# Mutating a minibinder against DNA gyrase subunit A

The starting design is an 80-residue helical minibinder that lays its first two helices against DNA gyrase subunit A from Kineosporia, possibly a single domain of that protein. All structures and binding outcomes here are computed, not measured.

Target sequence: MNETDIAEARQRLHILRGFEVAMSRRDEVFETVEAAADADEARTKLSERFDLSEHQAQAVLSLQISQWSTGMREWRTAEIARCEELLKGADPA

Starting design: NRELSEEEREEQLRYLLELMRPYAELYVEDMGKDVLSEEDIEEIVEYARVFIHATGEPVNEEVLERAEEAIRELLRRRNQ

Co-folded model of the target and the binder:
């Protein structure tokens, strides 16, 4: 496994973990977005309220509403596990 | 997946750019550089691609490549 594959897996995992946090608190997510005046404010509020990176918060805002379905949540869980397994062989010392 | 019409491809391109552009801009801020090298630009484009794939949405890879090129051009113009 090369460094490019490792970097991609880490970035993918970071994003997927942000989705998982948001999905576990989805009522709060929509409440936060409804209270924001625009997308920039929504991103900042999500980052602060859910302890997300700015990249994670932006990714959450970009999800289509259909992607909040149970089927997509299961897919994300499987992807997280795949990324974690791939990264075990590349763990930093 | 089935083939997309030209109109569907144009719709997907616009959609991908709406998602990728603000994401790329945040990564530029995170890098904190005054001028982005071509290597920096390729890294940002790669992370935007990873983001799109992490959503799990089916995307036409040719359309995604077009979106990536548009983001690459946008970042190059920021250096000017």
């Amino acid at each position: 496994m090369n460094e490019t594959d490792i970097a991609e897996a880490r970035q993918r995992l970071h994003i997927l973990r942000g989705f998982e946090v948001a999905m576990s608190r989805r009522d709060e997510v929509f409440e936060t977005v409804e209270a924001a005046a625009d997308a920039d404010e929504a991103r900042t509020k999500l980052s602060e309220r859910f302890d997300l990176s700015e990249h994670q918060a932006q990714a959450v805002l970009s999800l289509q509403i259909s992607q909040w379905s149970t089927g997509m949540r299961e897919w994300r869980t499987a992807e997280i596990a795949r990324c974690e397994e791939l990264l075990k062989g590349a763990d930093p010392a | 997946n089935r083939e997309l019409s030209e109109e569907e491809r144009e719709e997907q391109l616009r959609y991908l750019l709406e998602l990728m552009r603000p994401y790329a801009e945040l990564y530029v801020e995170d890098m904190g550089k005054d001028v982005l090298s071509e290597e920096d630009i390729e890294e940002i484009v790669e992370y935007a691609r990873v983001f799109i794939h992490a959503t799990g949405e089916p995307v036409n890879e040719e359309v995604l490549e077009r979106a990536e090129e548009a983001i690459r051009e946008l970042l190059r113009r920021r250096n000017q």

The binder's first helix runs past target H55, Q58, S62 and Q64. Its second covers target E8, Q11, R12, I15 and L16, and the following loop reaches target Q67. Each variant is compared with the working design, the best so far. Mutations always name binder residues.

## 1. L19Y

L19, in the first helix, packs against target S62. Does L19Y affect binding?

It seems to: predicted binding weakens. No reliable pose emerges, perhaps because tyrosine's ring needs more room than leucine has here.

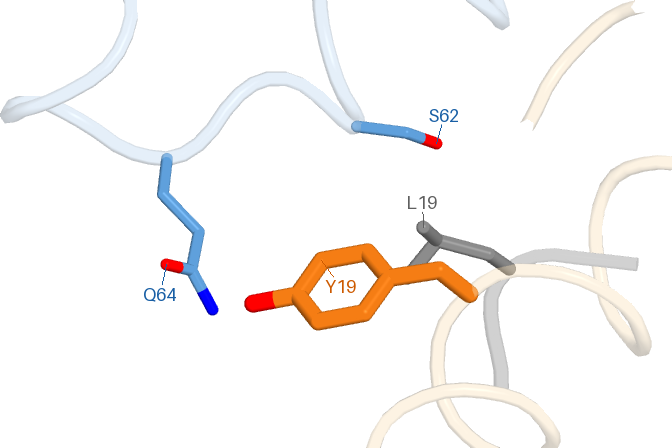
L19Y near target S62 and Q64, with the old side chain gray, the new one orange and target residues blue. The close-ups each come from a single predicted structure, whose polar contacts are dashed; the text counts only contacts that most of the models share.

## 2. E57F

Loop residue E57 rests against target Q67. Is binding tighter or looser after E57F?

Neither, really, in the prediction. The ring lies on target Q64 instead, apparently trading one polar neighbor for another to little effect.

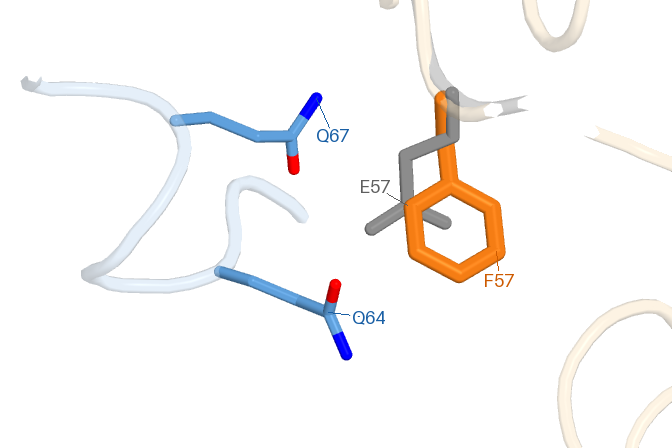
E57F beside target Q64 and Q67.

## 3. E57V

E57V puts a short, branched side chain in place of the glutamate against target Q67. Which way does binding move?

It holds level in the model. Valine only grazes target Q64 and Q67, suggesting that the glutamate's contact is dispensable.

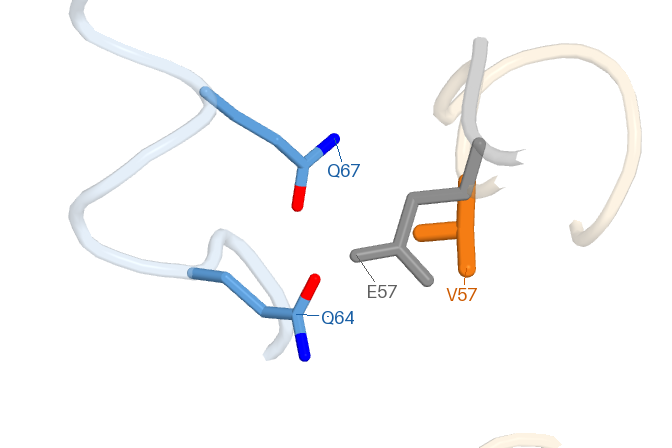
E57V beside target Q64 and Q67.

## 4. E57L

Suppose the same glutamate on target Q67 is replaced through E57L. What happens to binding?

Predicted binding stays put. Leucine packs on both target Q64 and Q67, but this polar edge seems to offer little reward for hydrophobic side chains. The starting design remains the working design.

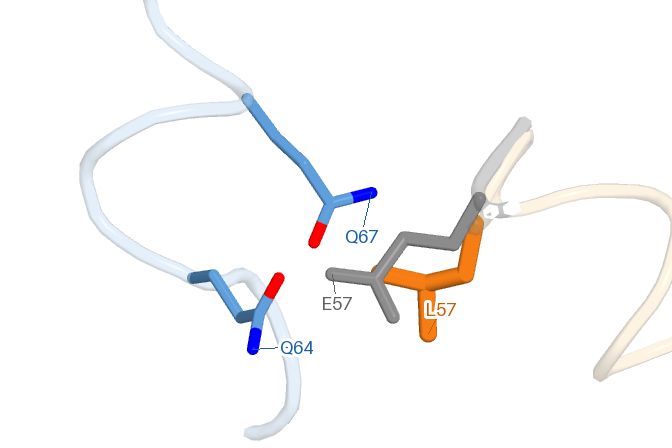
E57L beside target Q64 and Q67.

## 5. V50P and F51V

In the second helix, V50 sits against target E8, Q11 and R12, and F51 against target I15, A59 and S62. Do V50P and F51V together bring a gain, a loss or no change?

A predicted loss, with no dependable pose. Proline lacks the backbone NH that a helix uses for hydrogen bonding, and valine covers less surface than phenylalanine. This variant cannot separate the two effects.

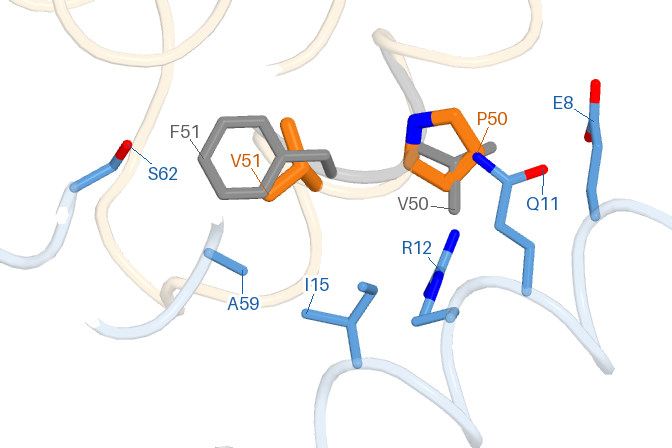
V50P and F51V with target E8, Q11, R12, I15, A59 and S62.

## 6. H53F

H53, late in the second helix, just brushes target W75. Does H53F strengthen binding?

No, binding is predicted to weaken, and the model finds no convincing placement. Histidine's faint contact does not explain why.

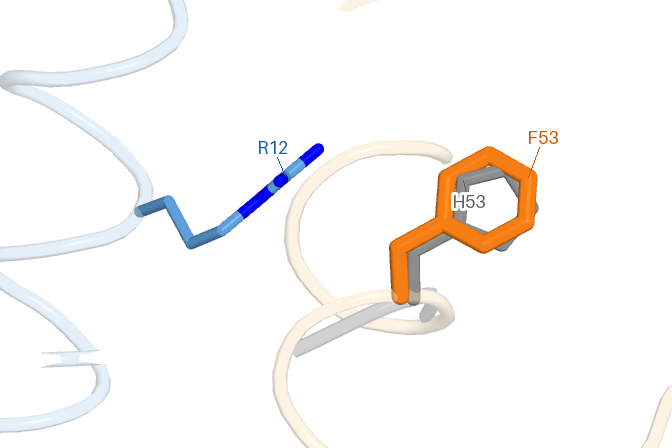
H53F near target R12.

## 7. Y23F

Y23, in the first helix, hydrogen-bonds to target Q11 and packs on target H55 and Q58. Does removing its hydroxyl through Y23F affect binding?

It seems to: predicted binding improves. F23 settles on target Q58 and A59, while binder Y47 gains packing and a hydrogen bond with target H55. Burying a hydroxyl here may cost more than its hydrogen bond repays. Y23F enters the working design.

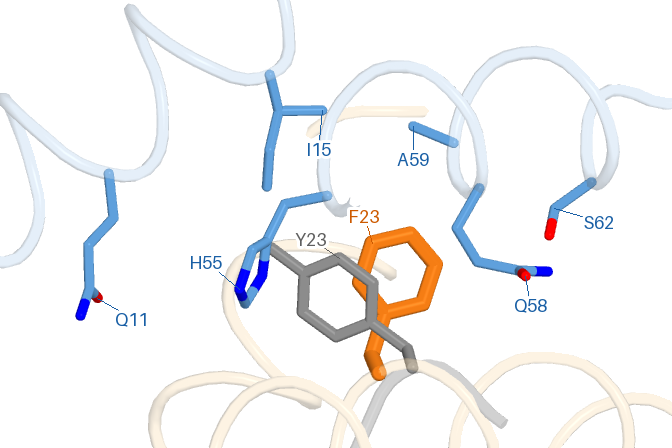
Y23F among target Q11, I15, H55, Q58, A59 and S62.

## 8. F51Y

F51 lies on target I15, A59 and S62. Does F51Y make binding tighter or looser?

Neither, by the computed result. Tyrosine keeps target I15 and A59 but loses S62. The shared ring probably does much the same job, and F51 stays.

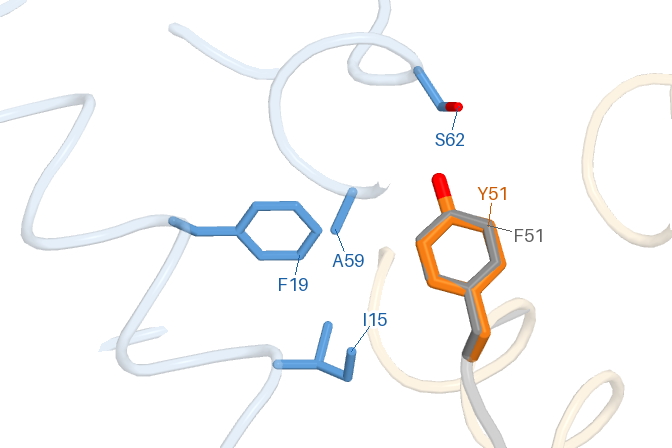
F51Y with target I15, F19, A59 and S62.

## 9. E46Y

E46, in the second helix, sits near the like charge of target E8. In which direction does E46Y shift binding?

Sharply downward in the prediction, leaving no credible pose. Removing a repulsion is evidently not enough; a bulky aromatic may fit poorly beside this acid.

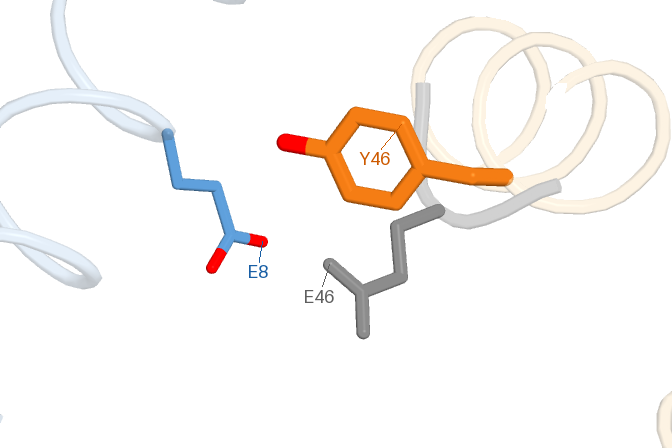
E46Y near target E8.

## 10. L26H and Y27T

In the first helix, L26 nestles among target R43, E54, H55 and Q58, while Y27 skims target Q11 and H55. What happens with L26H and Y27T together?

Predicted binding drops steeply, and the pose becomes uncertain. Polar histidine may be a poor substitute for leucine against the hydrocarbon portions of those side chains, though threonine, which favors helices only weakly, could share the blame.

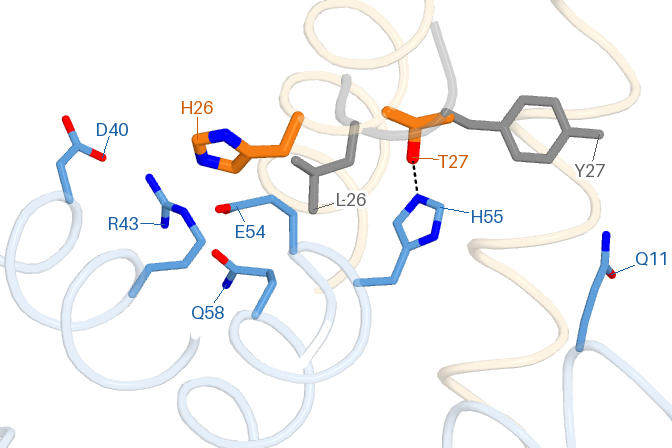
L26H and Y27T with target Q11, D40, R43, E54, H55 and Q58.

## 11. G56F

Loop residue G56 lightly touches target M72 and W75. Is G56F a gain, a loss or no change?

A loss in the model. The ring does pack on both, but binder V50 loses target E8 and binder F51 loses target I15. The added bulk, or the loss of glycine's flexibility, may displace the second helix.

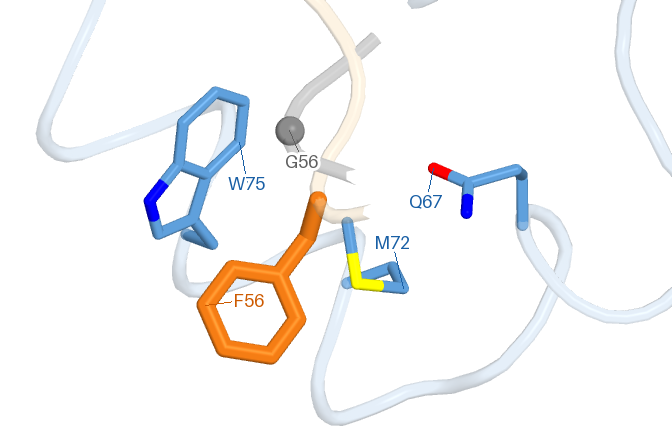
G56F near target Q67, M72 and W75.

## 12. P22W

P22, in the first helix, packs against target Q58. Does P22W strengthen binding?

No, predicted binding gets much weaker, with no trustworthy pose. Tryptophan is probably too large for such a close approach.

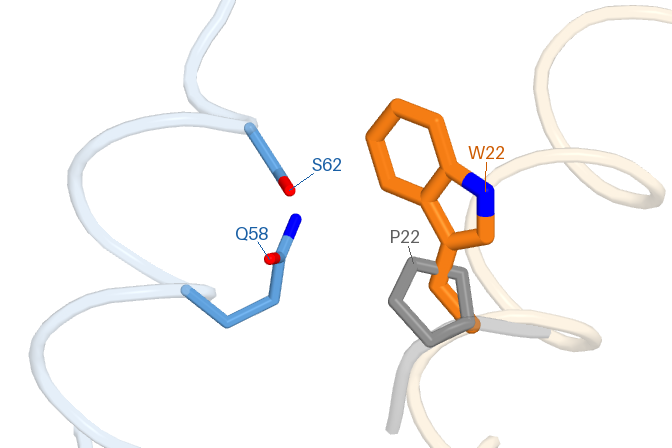
P22W beside target Q58 and S62.

## 13. E46N and E57Q

E46 lies near target E8, and E57 leans on target Q67. Does swapping both acids for amides, through E46N and E57Q, affect binding?

It seems to: computed binding improves. N46 only grazes target E8, and Q57 is in faint contact with target Q64 and Q67. Relieving repulsion without adding bulk is a plausible reason, but neither mutation is tested alone. Both join Y23F in the working design.

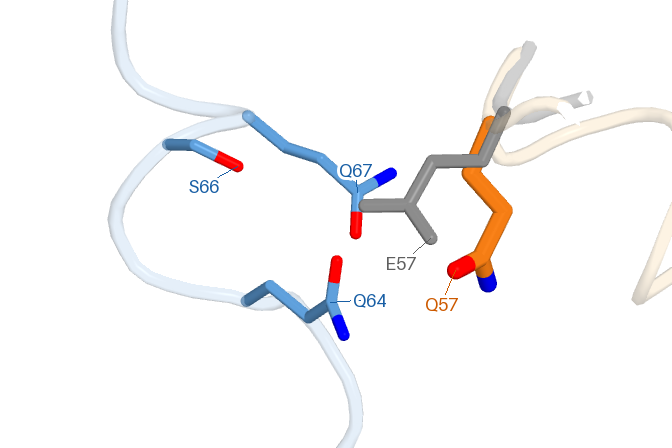
E57Q with target Q64, S66 and Q67.

## 14. Q12H

Q12, in the first helix, has no lasting contact with the target. Is binding tighter or looser after Q12H?

Neither, really, as modelled. Histidine also stays clear of the target, which likely explains the indifference. Q12 is retained.

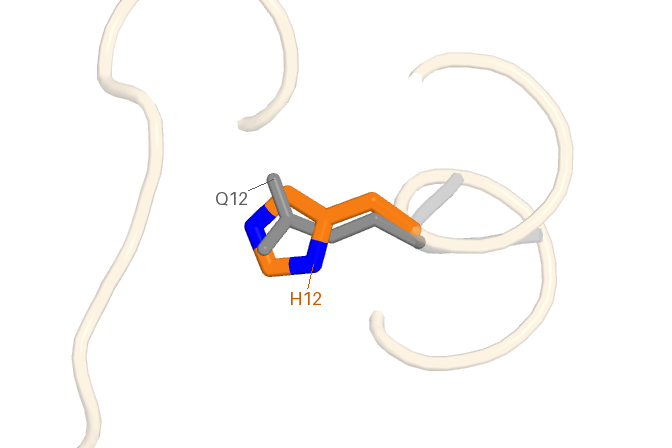
Q12H, with no target residue close enough to draw.

## 15. Y27A

Y27 makes only glancing contact with target Q11 and H55. Which way does Y27A move binding?

Upward: predicted binding improves. A27 makes a backbone hydrogen bond with target H55. Binder F23 shifts from target Q58 and A59 onto I15 and H55, also forming a backbone hydrogen bond with H55, while binder D30 loses its bond to that histidine. Small, helix-friendly alanine may let the helix seat more closely. Y27A joins the working design.

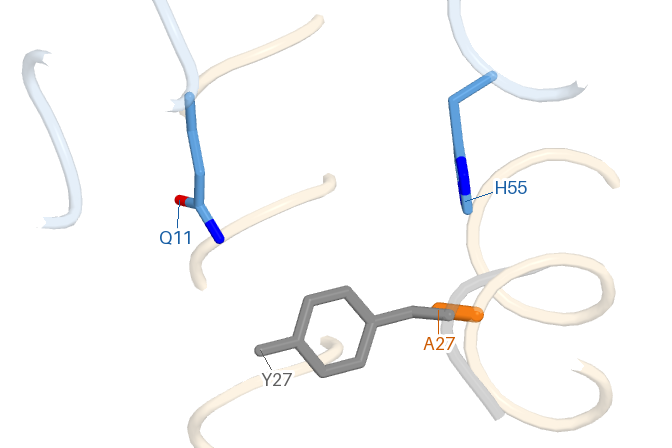
Y27A beside target Q11 and H55.

## 16. F23L

F23 now packs on target I15 and H55, with a backbone hydrogen bond to the latter. What happens to binding with F23L?

It falls heavily in the prediction. Leucine lies on target Q58 and A59 instead, and binder Y47 loses target I15. New hydrogen bonds from binder D30 and Y47 to target H55 do not compensate. The site seems to need a broad, flat ring as well as hydrophobicity.

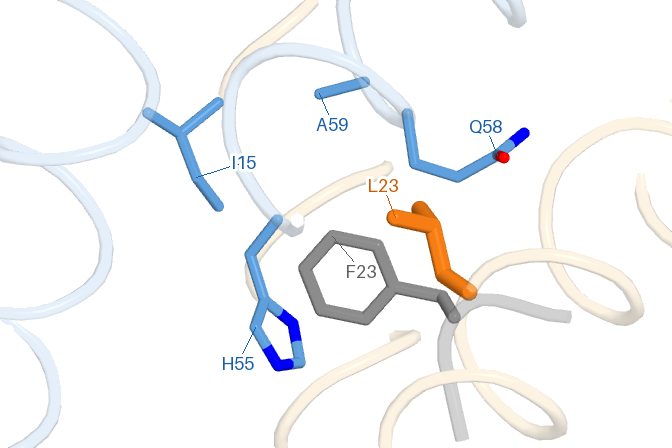
F23L among target I15, H55, Q58 and A59.

## 17. F51V

In the working design, F51 packs on target A59 and S62. Does F51V alone give a gain, a loss or no change?

No real change is predicted, so F51 stays. Valine touches target I15, while binder F23 moves back to target Q58 and A59, perhaps covering the vacated surface. This points toward proline as the trouble in variant 5, although the surrounding design differs.

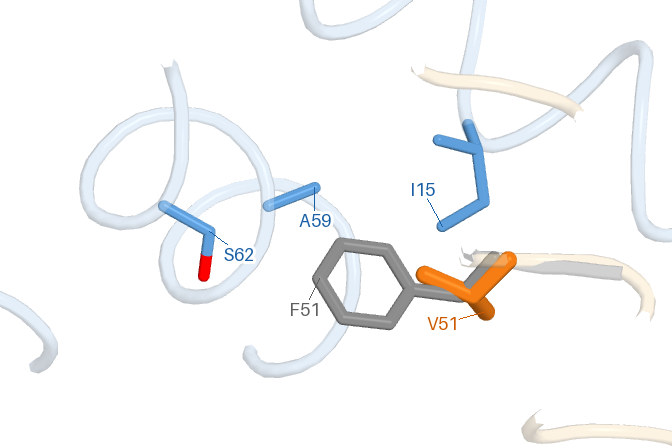
F51V with target I15, A59 and S62.

## 18. V63A

V63, in the third helix, makes no steady contact with the target. Does V63A strengthen binding?

No, modelled binding gets weaker. Alanine does not engage the target either, so interface contacts offer no explanation. Valine may help support the binder's own fold.

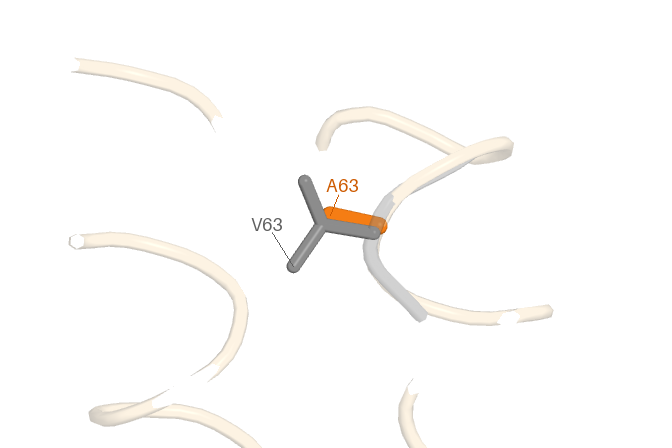
V63A, with no target residue near enough to show.

## The resulting design

The best design is variant 15, carrying Y23F, Y27A, E46N and E57Q. It is predicted to bind far better than the starting design, with a confidently modelled interface.

Final sequence: NRELSEEEREEQLRYLLELMRPFAELAVEDMGKDVLSEEDIEEIVNYARVFIHATGQPVNEEVLERAEEAIRELLRRRNQ

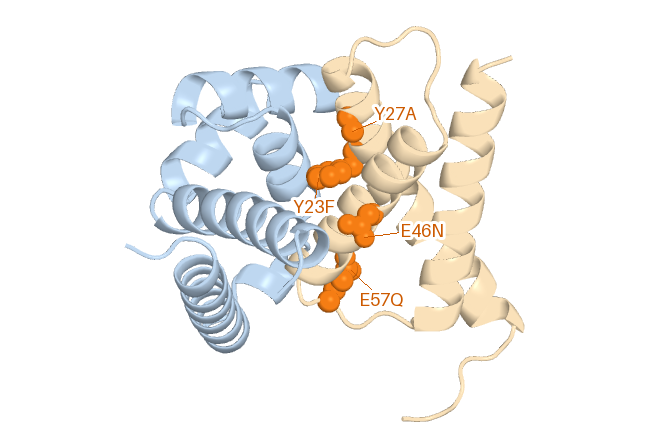
The final complex, with the target pale blue, the binder pale orange and side chains that differ from the start as orange spheres.

## What the predictions favor

The interface centers on target I15 and H55, which binder F23 and Y47 both cover. Position 23 favors phenylalanine over tyrosine and, by a wide margin, over leucine. Position 27 favors small alanine, with leucine kept at 26 against target R43, E54, H55 and Q58. Binder L19 and P22 suit their places on target S62 and Q58, and Y15 hydrogen-bonds to target Q64.

Along the binder's second helix, compact V50 covers target E8, Q11 and R12, A54 meets target I15 and L16, and T55 makes a backbone hydrogen bond with target Q67. Position 51 accepts phenylalanine, tyrosine or valine. Binder R49 forms a salt bridge with target E8, and neutral amides at binder positions 46 and 57 are favored as a pair, although 57 tolerates varied side chains.

The predictions argue against the large aromatics tried at binder positions 19, 22, 46, 53 and 56, against trimming V63 and, less certainly, against proline at 50 or histidine at 26. This target appears to favor one well-placed ring near I15 and H55 over added bulk around the edges.